Designing a minibinder against a phBC6A51-type homeodomain protein

The starting design is an 88-residue minibinder that rests two helices on the helical part of its target, a phBC6A51-type homeodomain-containing protein, and pairs its second strand with a strand near the target's C-terminus.

Target: MGKEKTTKTTLKKEQFLEALEKSMGIVSQATKKVGIDRTTPYRWAREDKEFKQKVEEIQNVVLDFAETKLYNLVDSGNPSATIFLLKTKGKHRGYVERQEIVGADGKDIDINIEVIHTNKD

Starting binder: SPNPLDINFVIRLIGPKDEPEEEVGEPEPNFEDIYLLLQLARQALIEEGVDDVEKQVEIVRLVAEVMKSEVRKQGYNTINITLEVVED

Modelled complex:
């Protein structure tokens, strides 16, 4: 009977799915909360179609919330939100060319973006 | 195009470093709105089939720009976002 080991893995999958919802669909944050390796959900999704579908459902719900938030920010006059909307959803309509609003905004908060590419092999 | 699980984000919000009592700049992130907007960024990166790092940075940076006023109101002065793209 492999029930104990199967039950442990099932429990970890459920914990991960709950953490994924609370982490707004960000896998690396959900794995940190549950205490599993960040690559484990990729293996589960490859091996377990039901788990993969549940992850996708969570991420789709999060996308619906995110679109609502974005539209509210645009409606309230956030100019960066308007630019973001145009760059993501407006590409097929002829879009606003890159306009750089520089100066004091960049000095109020330091923003640092790092991109890391990791090979699976 | 990348699998949605192949694009991940880590956010760190850092407070003022010069505050003597407050090497506090490492609270756990609790900015649901930033993570929500990053999901839209992830979707855009997947749909474009983005392999251009400069575009990746630009889209993610816009999320941080959208959230600057809320982050500042909570007492932080720095937003660090790490975008991880897992490739074959």

The binder's L36, L40 and L62 cover a largely hydrophobic target surface that includes A66, L70 and F84, while its N-terminal loop lies against the target's Y42. All structures and binding effects here are computed estimates, untested by experiment. Every substitution is in the binder, and each variant is compared with the baseline, the best design up to that point.

1. What does Q39->N + A41->L + E84->D do to binding? Predicted binding becomes much weaker. In the baseline, Q39 hydrogen-bonds to the target's M24 backbone, A41 touches the target's F84, and E84 pairs with the target's R38. Shorter polar side chains may fall short and leucine may crowd, but the variant has no reliable pose to check.

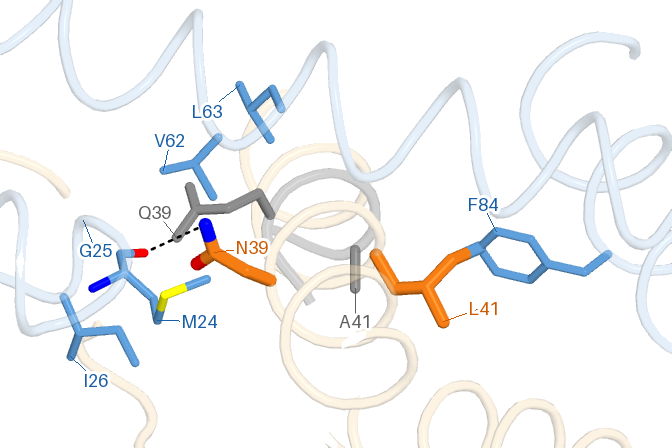
Q39->N + A41->L near target M24, G25, V62 and F84, with old side chains gray, new ones orange and target residues blue. Throughout, dashed lines are the polar contacts of just the one model drawn; the text follows the consensus of the predictions, so the two can differ.

2. Does L40->W + E54->D + E84->S give the target a stronger partner? No, a weaker one is predicted. Tryptophan keeps leucine's contacts and also reaches the target's L85, T88 and K89, while S84 trades the salt bridge to the target's R38 for a hydrogen bond. Position 54 makes no lasting contact either way. Touching more of the target does not guarantee a gain.

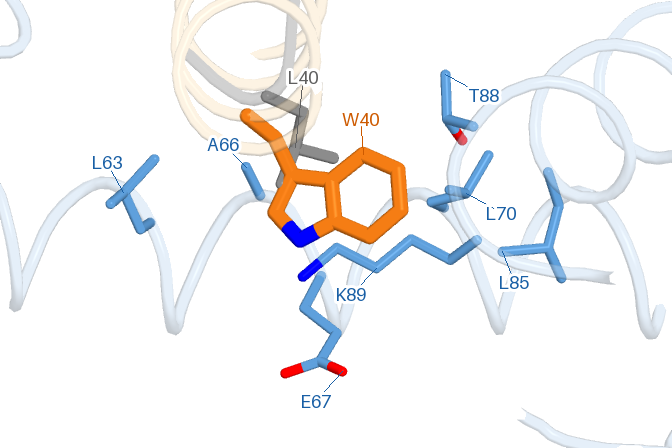
L40->W among target L63, A66, L70, L85, T88 and K89.

3. Would you expect R42->E + I81->L to destabilise the complex? Yes, it is likely destabilised. Glutamate loses arginine's hydrogen bond to the target's G25 backbone. Leucine preserves the strand pairing but no longer rests against the target's I113. Either loss could matter.

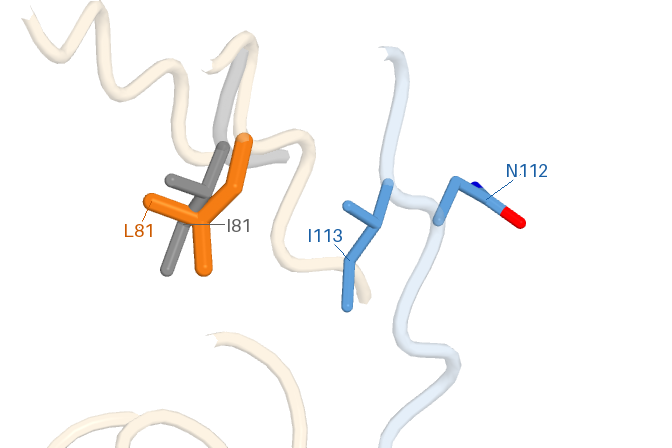
I81->L beside target N112 and I113.

4. What consequence does L36->E + Q39->N have? Predicted binding falls sharply, and no dependable pose emerges. L36 normally nestles against the target's M24, V62 and A66, where burying a charge should be costly. Asparagine at 39 may again be too short for its hydrogen bond.

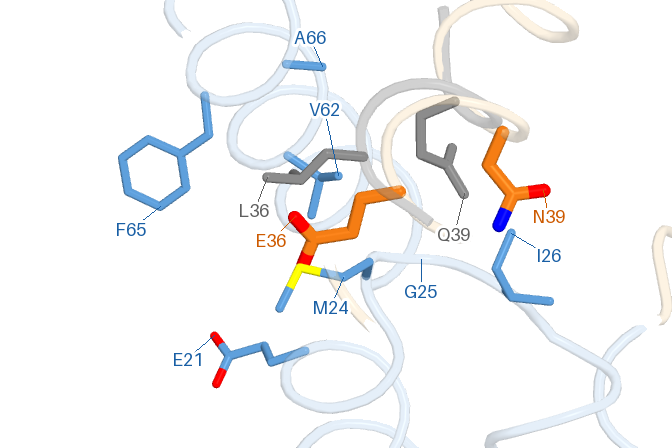
L36->E + Q39->N, overlaid on the baseline pose, near target M24, G25, V62 and A66.

5. Could N8->D + K68->R make a stronger partner? Yes, a stronger one is predicted, and it becomes the baseline. Position 8 exchanges a hydrogen bond to the target's Y42 for bonds to its V27 and S28. Lysine at 68 only leaned on the target's I109, whereas arginine also bonds to that residue's backbone and forms a salt bridge with the target's D108. Both substitutions plausibly help.

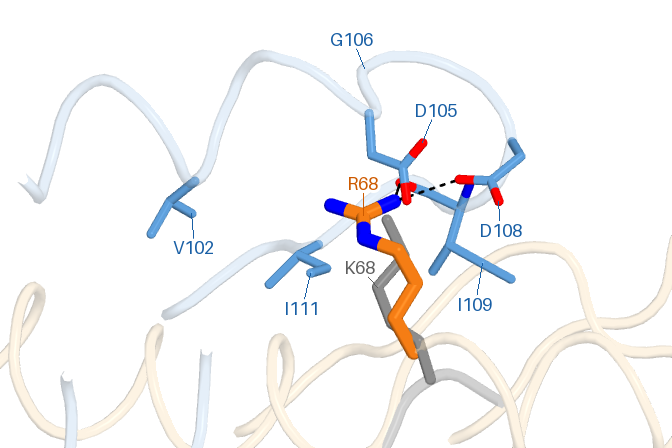
K68->R beside target G106, D108 and I109.

6. Is Q56->K + T78->S likely to destabilise the complex? No, it is likely stabilised, and both substitutions carry forward. Threonine lay against the target's D110, while serine hydrogen-bonds to its backbone, perhaps securing the end of the strand pairing. Position 56 merely grazes the target, at V115 before and H117 after.

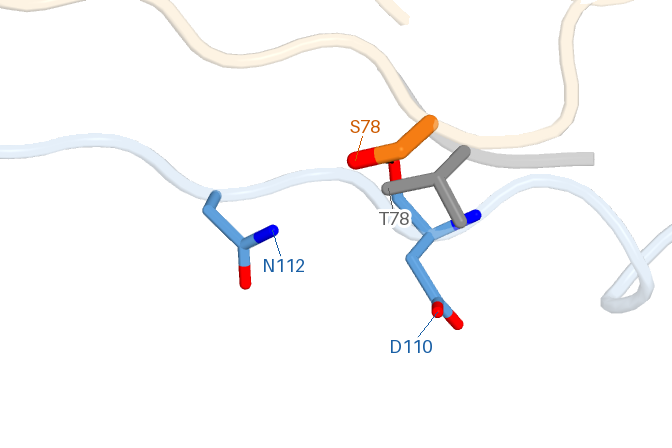
T78->S beside target D110 and N112.

7. How does E28->H + Q43->K affect binding? It weakens in the prediction. Position 28 has no persistent contact in either form, and lysine at 43 meets the target's L63 as glutamine did. Elsewhere, the binder's V66 loses its backbone hydrogen bond to the target's N78, but the substituted residues offer no clear explanation.

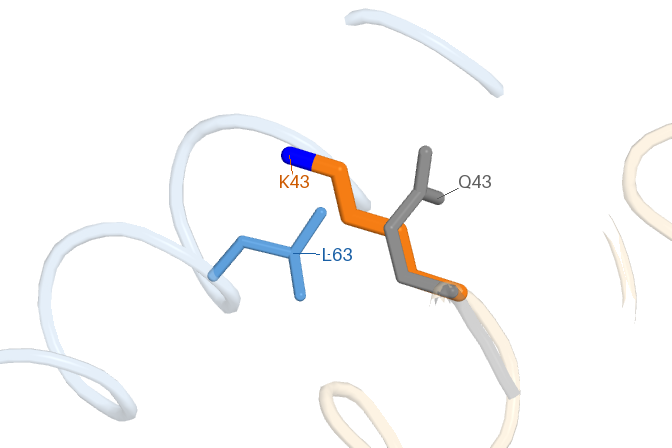
Q43->K beside target L63.

8. Does the target gain a stronger partner from L37->W + I79->Y + E84->N? No, a far weaker one is predicted, with no trustworthy pose. L37 and I79 sit against the target's L70 and I109 respectively, where large rings may not fit. Asparagine also cannot reproduce the salt bridge from E84 to the target's R38.

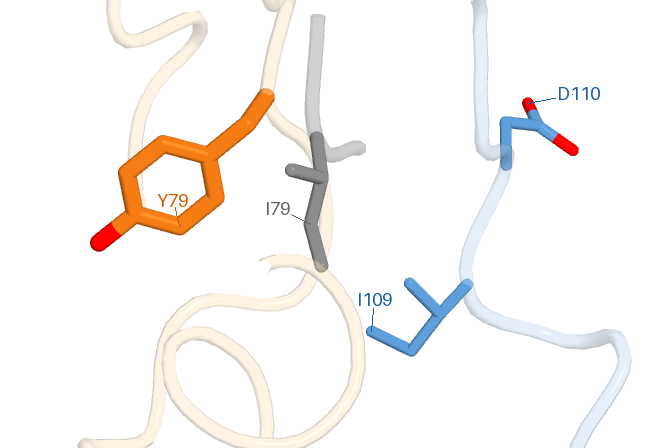
I79->Y, overlaid on the baseline pose, near target I109 and D110.

9. Would L5->F + L40->V destabilise the complex? No, stability likely stays about the same, so the baseline stands. Phenylalanine extends leucine's contacts to the target's F16, V27, A45 and F51. Valine keeps the target's A66 and F84 and gains T88, but gives up E67 and L70. The changes may offset each other, or each may matter little.

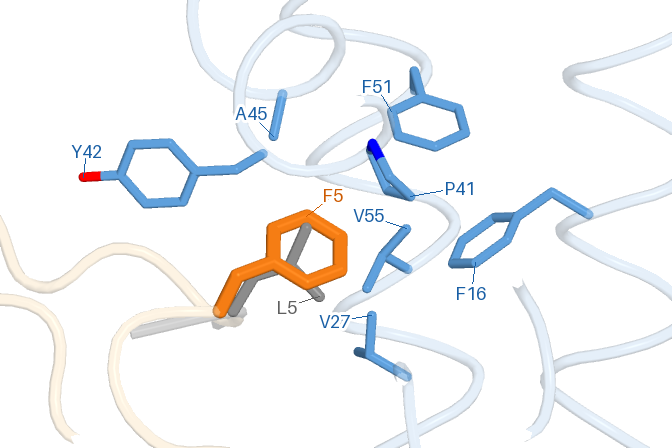
L5->F among target F16, V27, P41, Y42, A45, F51 and V55.

10. What follows from E32->K + K56->Q + V85->I? Predicted binding strengthens, and this becomes the baseline, with glutamine restored at 56. Position 32 still touches the target's M24, position 56 barely reaches the target, and position 85 keeps its strand pairing and its contact with the target's H117. The binder's S1 gains a hydrogen bond to the target's K52, but the contacts leave the improvement largely unexplained.

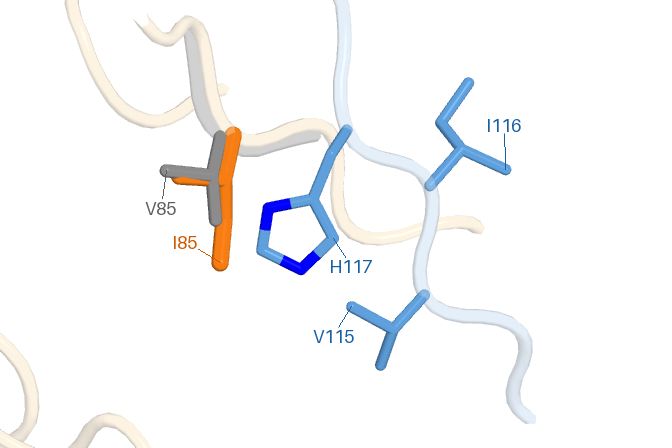
V85->I beside target V115, I116 and H117.

11. Does G25->E + V63->A offer a stronger partner? No, a roughly equivalent one is predicted, and it is not kept. Loop position 25 has no steady contact before or after. Alanine at 63 still reaches the target's F84, so valine's extra bulk seems dispensable.

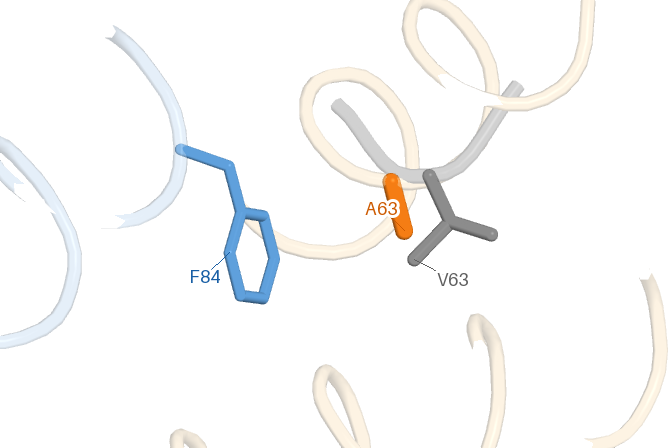
V63->A beside target F84.

12. Should we expect L40->K + A41->I to destabilise the complex? Yes, it is likely destabilised severely, and no convincing pose is found. Both original residues touch the target's F84. Lysine would bring charge onto this hydrophobic patch, and isoleucine could overfill alanine's space.

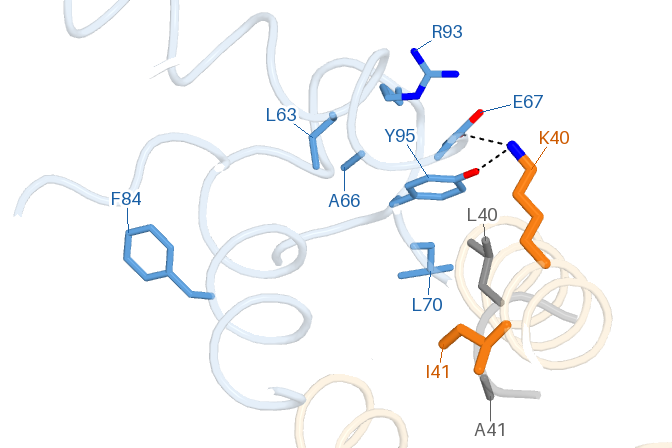
L40->K + A41->I near target A66, E67, L70 and F84.

13. What does L40->P + R68->E + E87->L mean for binding? Modelled binding becomes weaker. Proline keeps most of leucine's contacts but generally strains a helix. Glutamate at 68 loses arginine's salt bridge to the target's D108 and its backbone hydrogen bonds, while leucine at 87 gives up a hydrogen bond to the target's H117. Any of these could contribute.

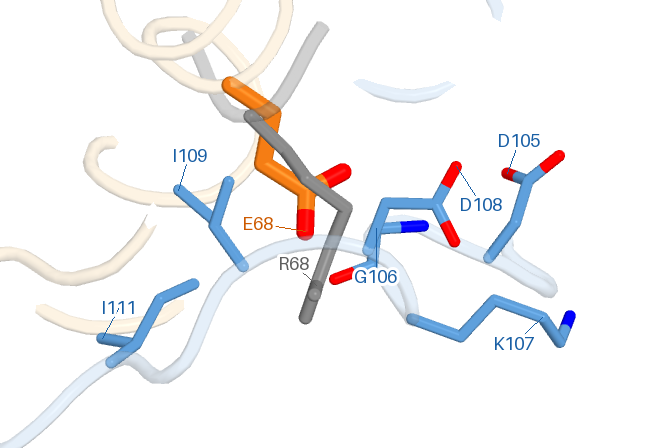
R68->E near target G106, D108, I109 and I111.

14. Is E58->Q + R68->E a route to a stronger partner? No, the predicted partner is much weaker. The salt bridges from E58 to the target's K87 and from R68 to the target's D108 both disappear. Glutamate at 68 does bond to the target's backbone here, but that apparently cannot make up for the lost charge pairing.

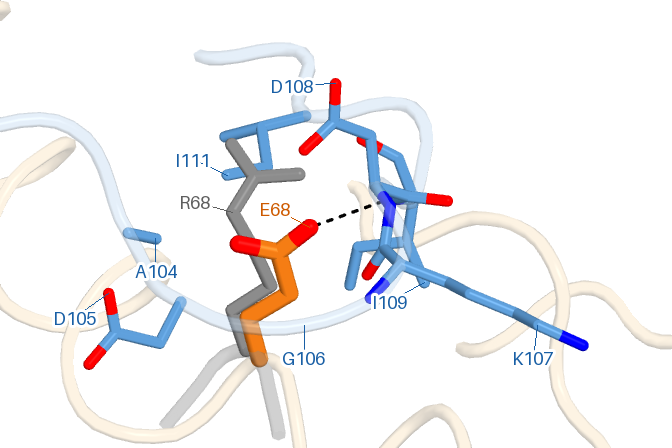
R68->E near target K107, D108 and I109.

15. Would you expect V53->L + S78->R to loosen the complex? Yes, it is likely less stable. Leucine contacts the target's V115 just as valine did. Arginine lies against the target's D110 without a salt bridge and loses serine's hydrogen bonds to target D110 and N112, suggesting that a small hydroxyl group suits this spot.

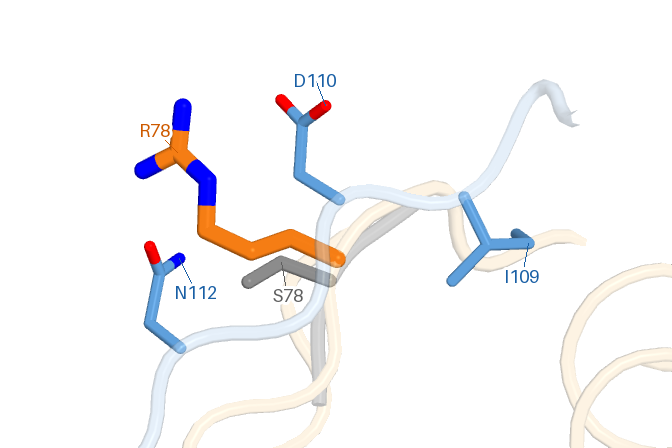
S78->R near target I109, D110 and N112.

16. How does binding respond to P4->D + Y35->S? It is predicted to be essentially unchanged, and the baseline stays. Aspartate abandons proline's contacts with the target's A45, K52 and V55 and sits near the target's like-charged E56. Serine keeps the target's M24 and I26 but loses S23 and Q29. Why these losses cost so little is unclear.

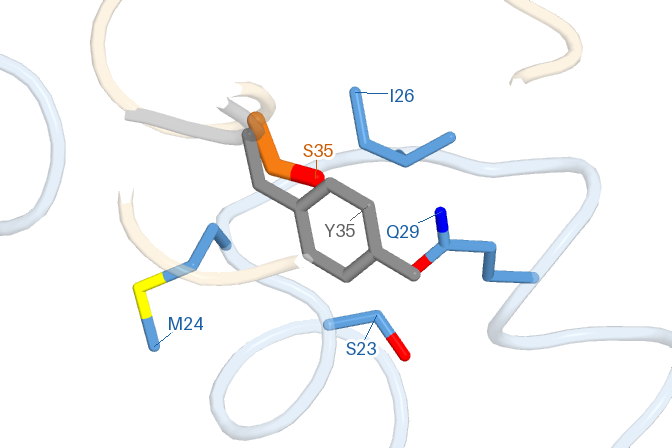
Y35->S near target S23, M24, I26 and Q29.

17. Might K32->L + Q39->A yield a stronger partner? No, a much weaker one is expected. Leucine preserves the contact with the target's M24. Alanine still touches the target's V62 but cannot make glutamine's hydrogen bonds to the target backbone at M24 and G25. That loss is the likelier cause, consistent with both asparagine variants.

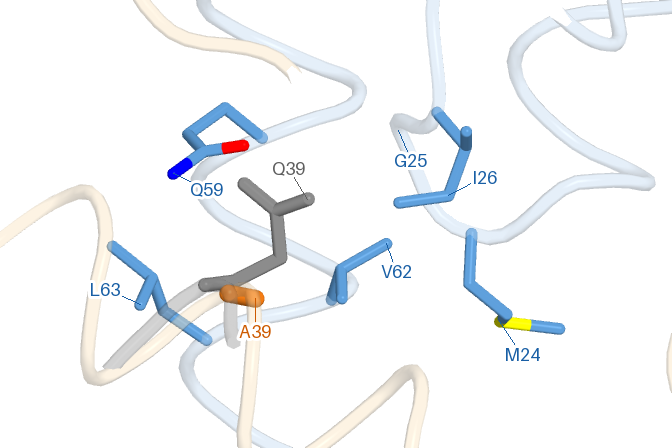
Q39->A near target M24, G25 and V62.

18. Will D6->W + Y35->V destabilise the complex? Yes, it is likely destabilised. Tryptophan replaces a hydrogen bond to the target's Y42 with simple packing. Valine keeps the same target contacts, M24 and I26, as the tolerated serine, so the cause may lie at position 6 or in valine's poorer fit to a helix.

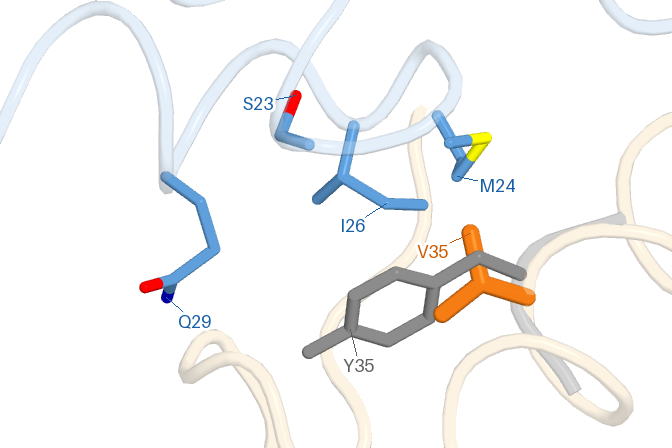
Y35->V near target S23, M24, I26 and Q29.

19. What effect does K32->Y + Y35->Q have? Predicted binding becomes weaker. Position 32 still meets the target's M24, and glutamine at 35 even adds hydrogen bonds to the target's S23 and Q29. The binder's N-terminus loses bonds to the target's K52 and Y42, but that also happened in variant 16 without harm, so the cause remains open.

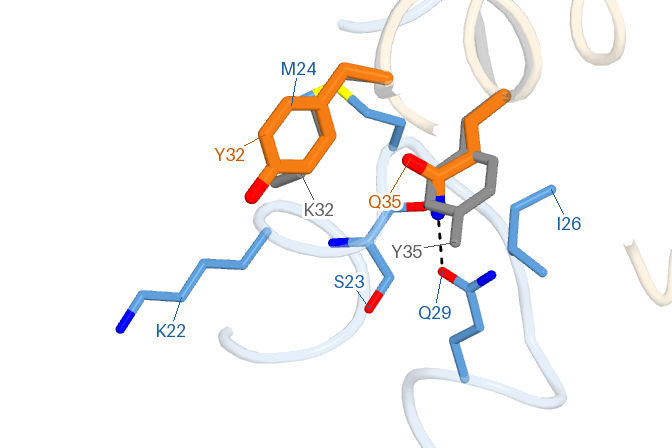
K32->Y + Y35->Q near target S23, M24, I26 and Q29.

The best design is variant 10, which carries N8->D + E32->K + K68->R + T78->S + V85->I. It is predicted to bind far better than the start, with a confidently modelled interface.

Final binder: SPNPLDIDFVIRLIGPKDEPEEEVGEPEPNFKDIYLLLQLARQALIEEGVDDVEKQVEIVRLVAEVMRSEVRKQGYNSINITLEIVED

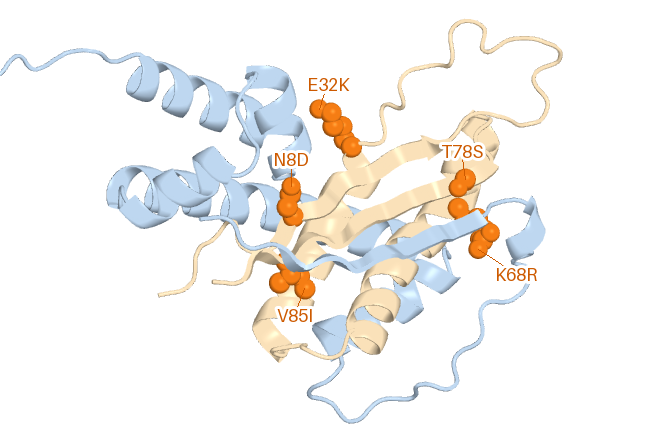
The final complex, with the target pale blue, the binder pale orange and side chains that differ from the start as orange spheres.

What does this target want from a binder? The predictions favor an aliphatic helical face, with L36, L37, L40 and a small A41 covering the target's M24, A66, L70 and F84. They also favor keeping the strand pairing from binder positions 77 to 87, with serine at 78 and isoleucine at 79, 81 and 85.

Around that core, they favor polar side chains of the right reach and charge: Q39 for the target's M24 and G25 backbone, D8 for its V27 and S28, E58 for its K87, R68 for its D108, and E84 for its R38. They argue against charge at binder positions 36 or 40, proline at 40, extra bulk at 37, 41 or 79, shortening Q39, and reversing the charge at 68. Because every variant combines substitutions, each of these single-position preferences remains an inference.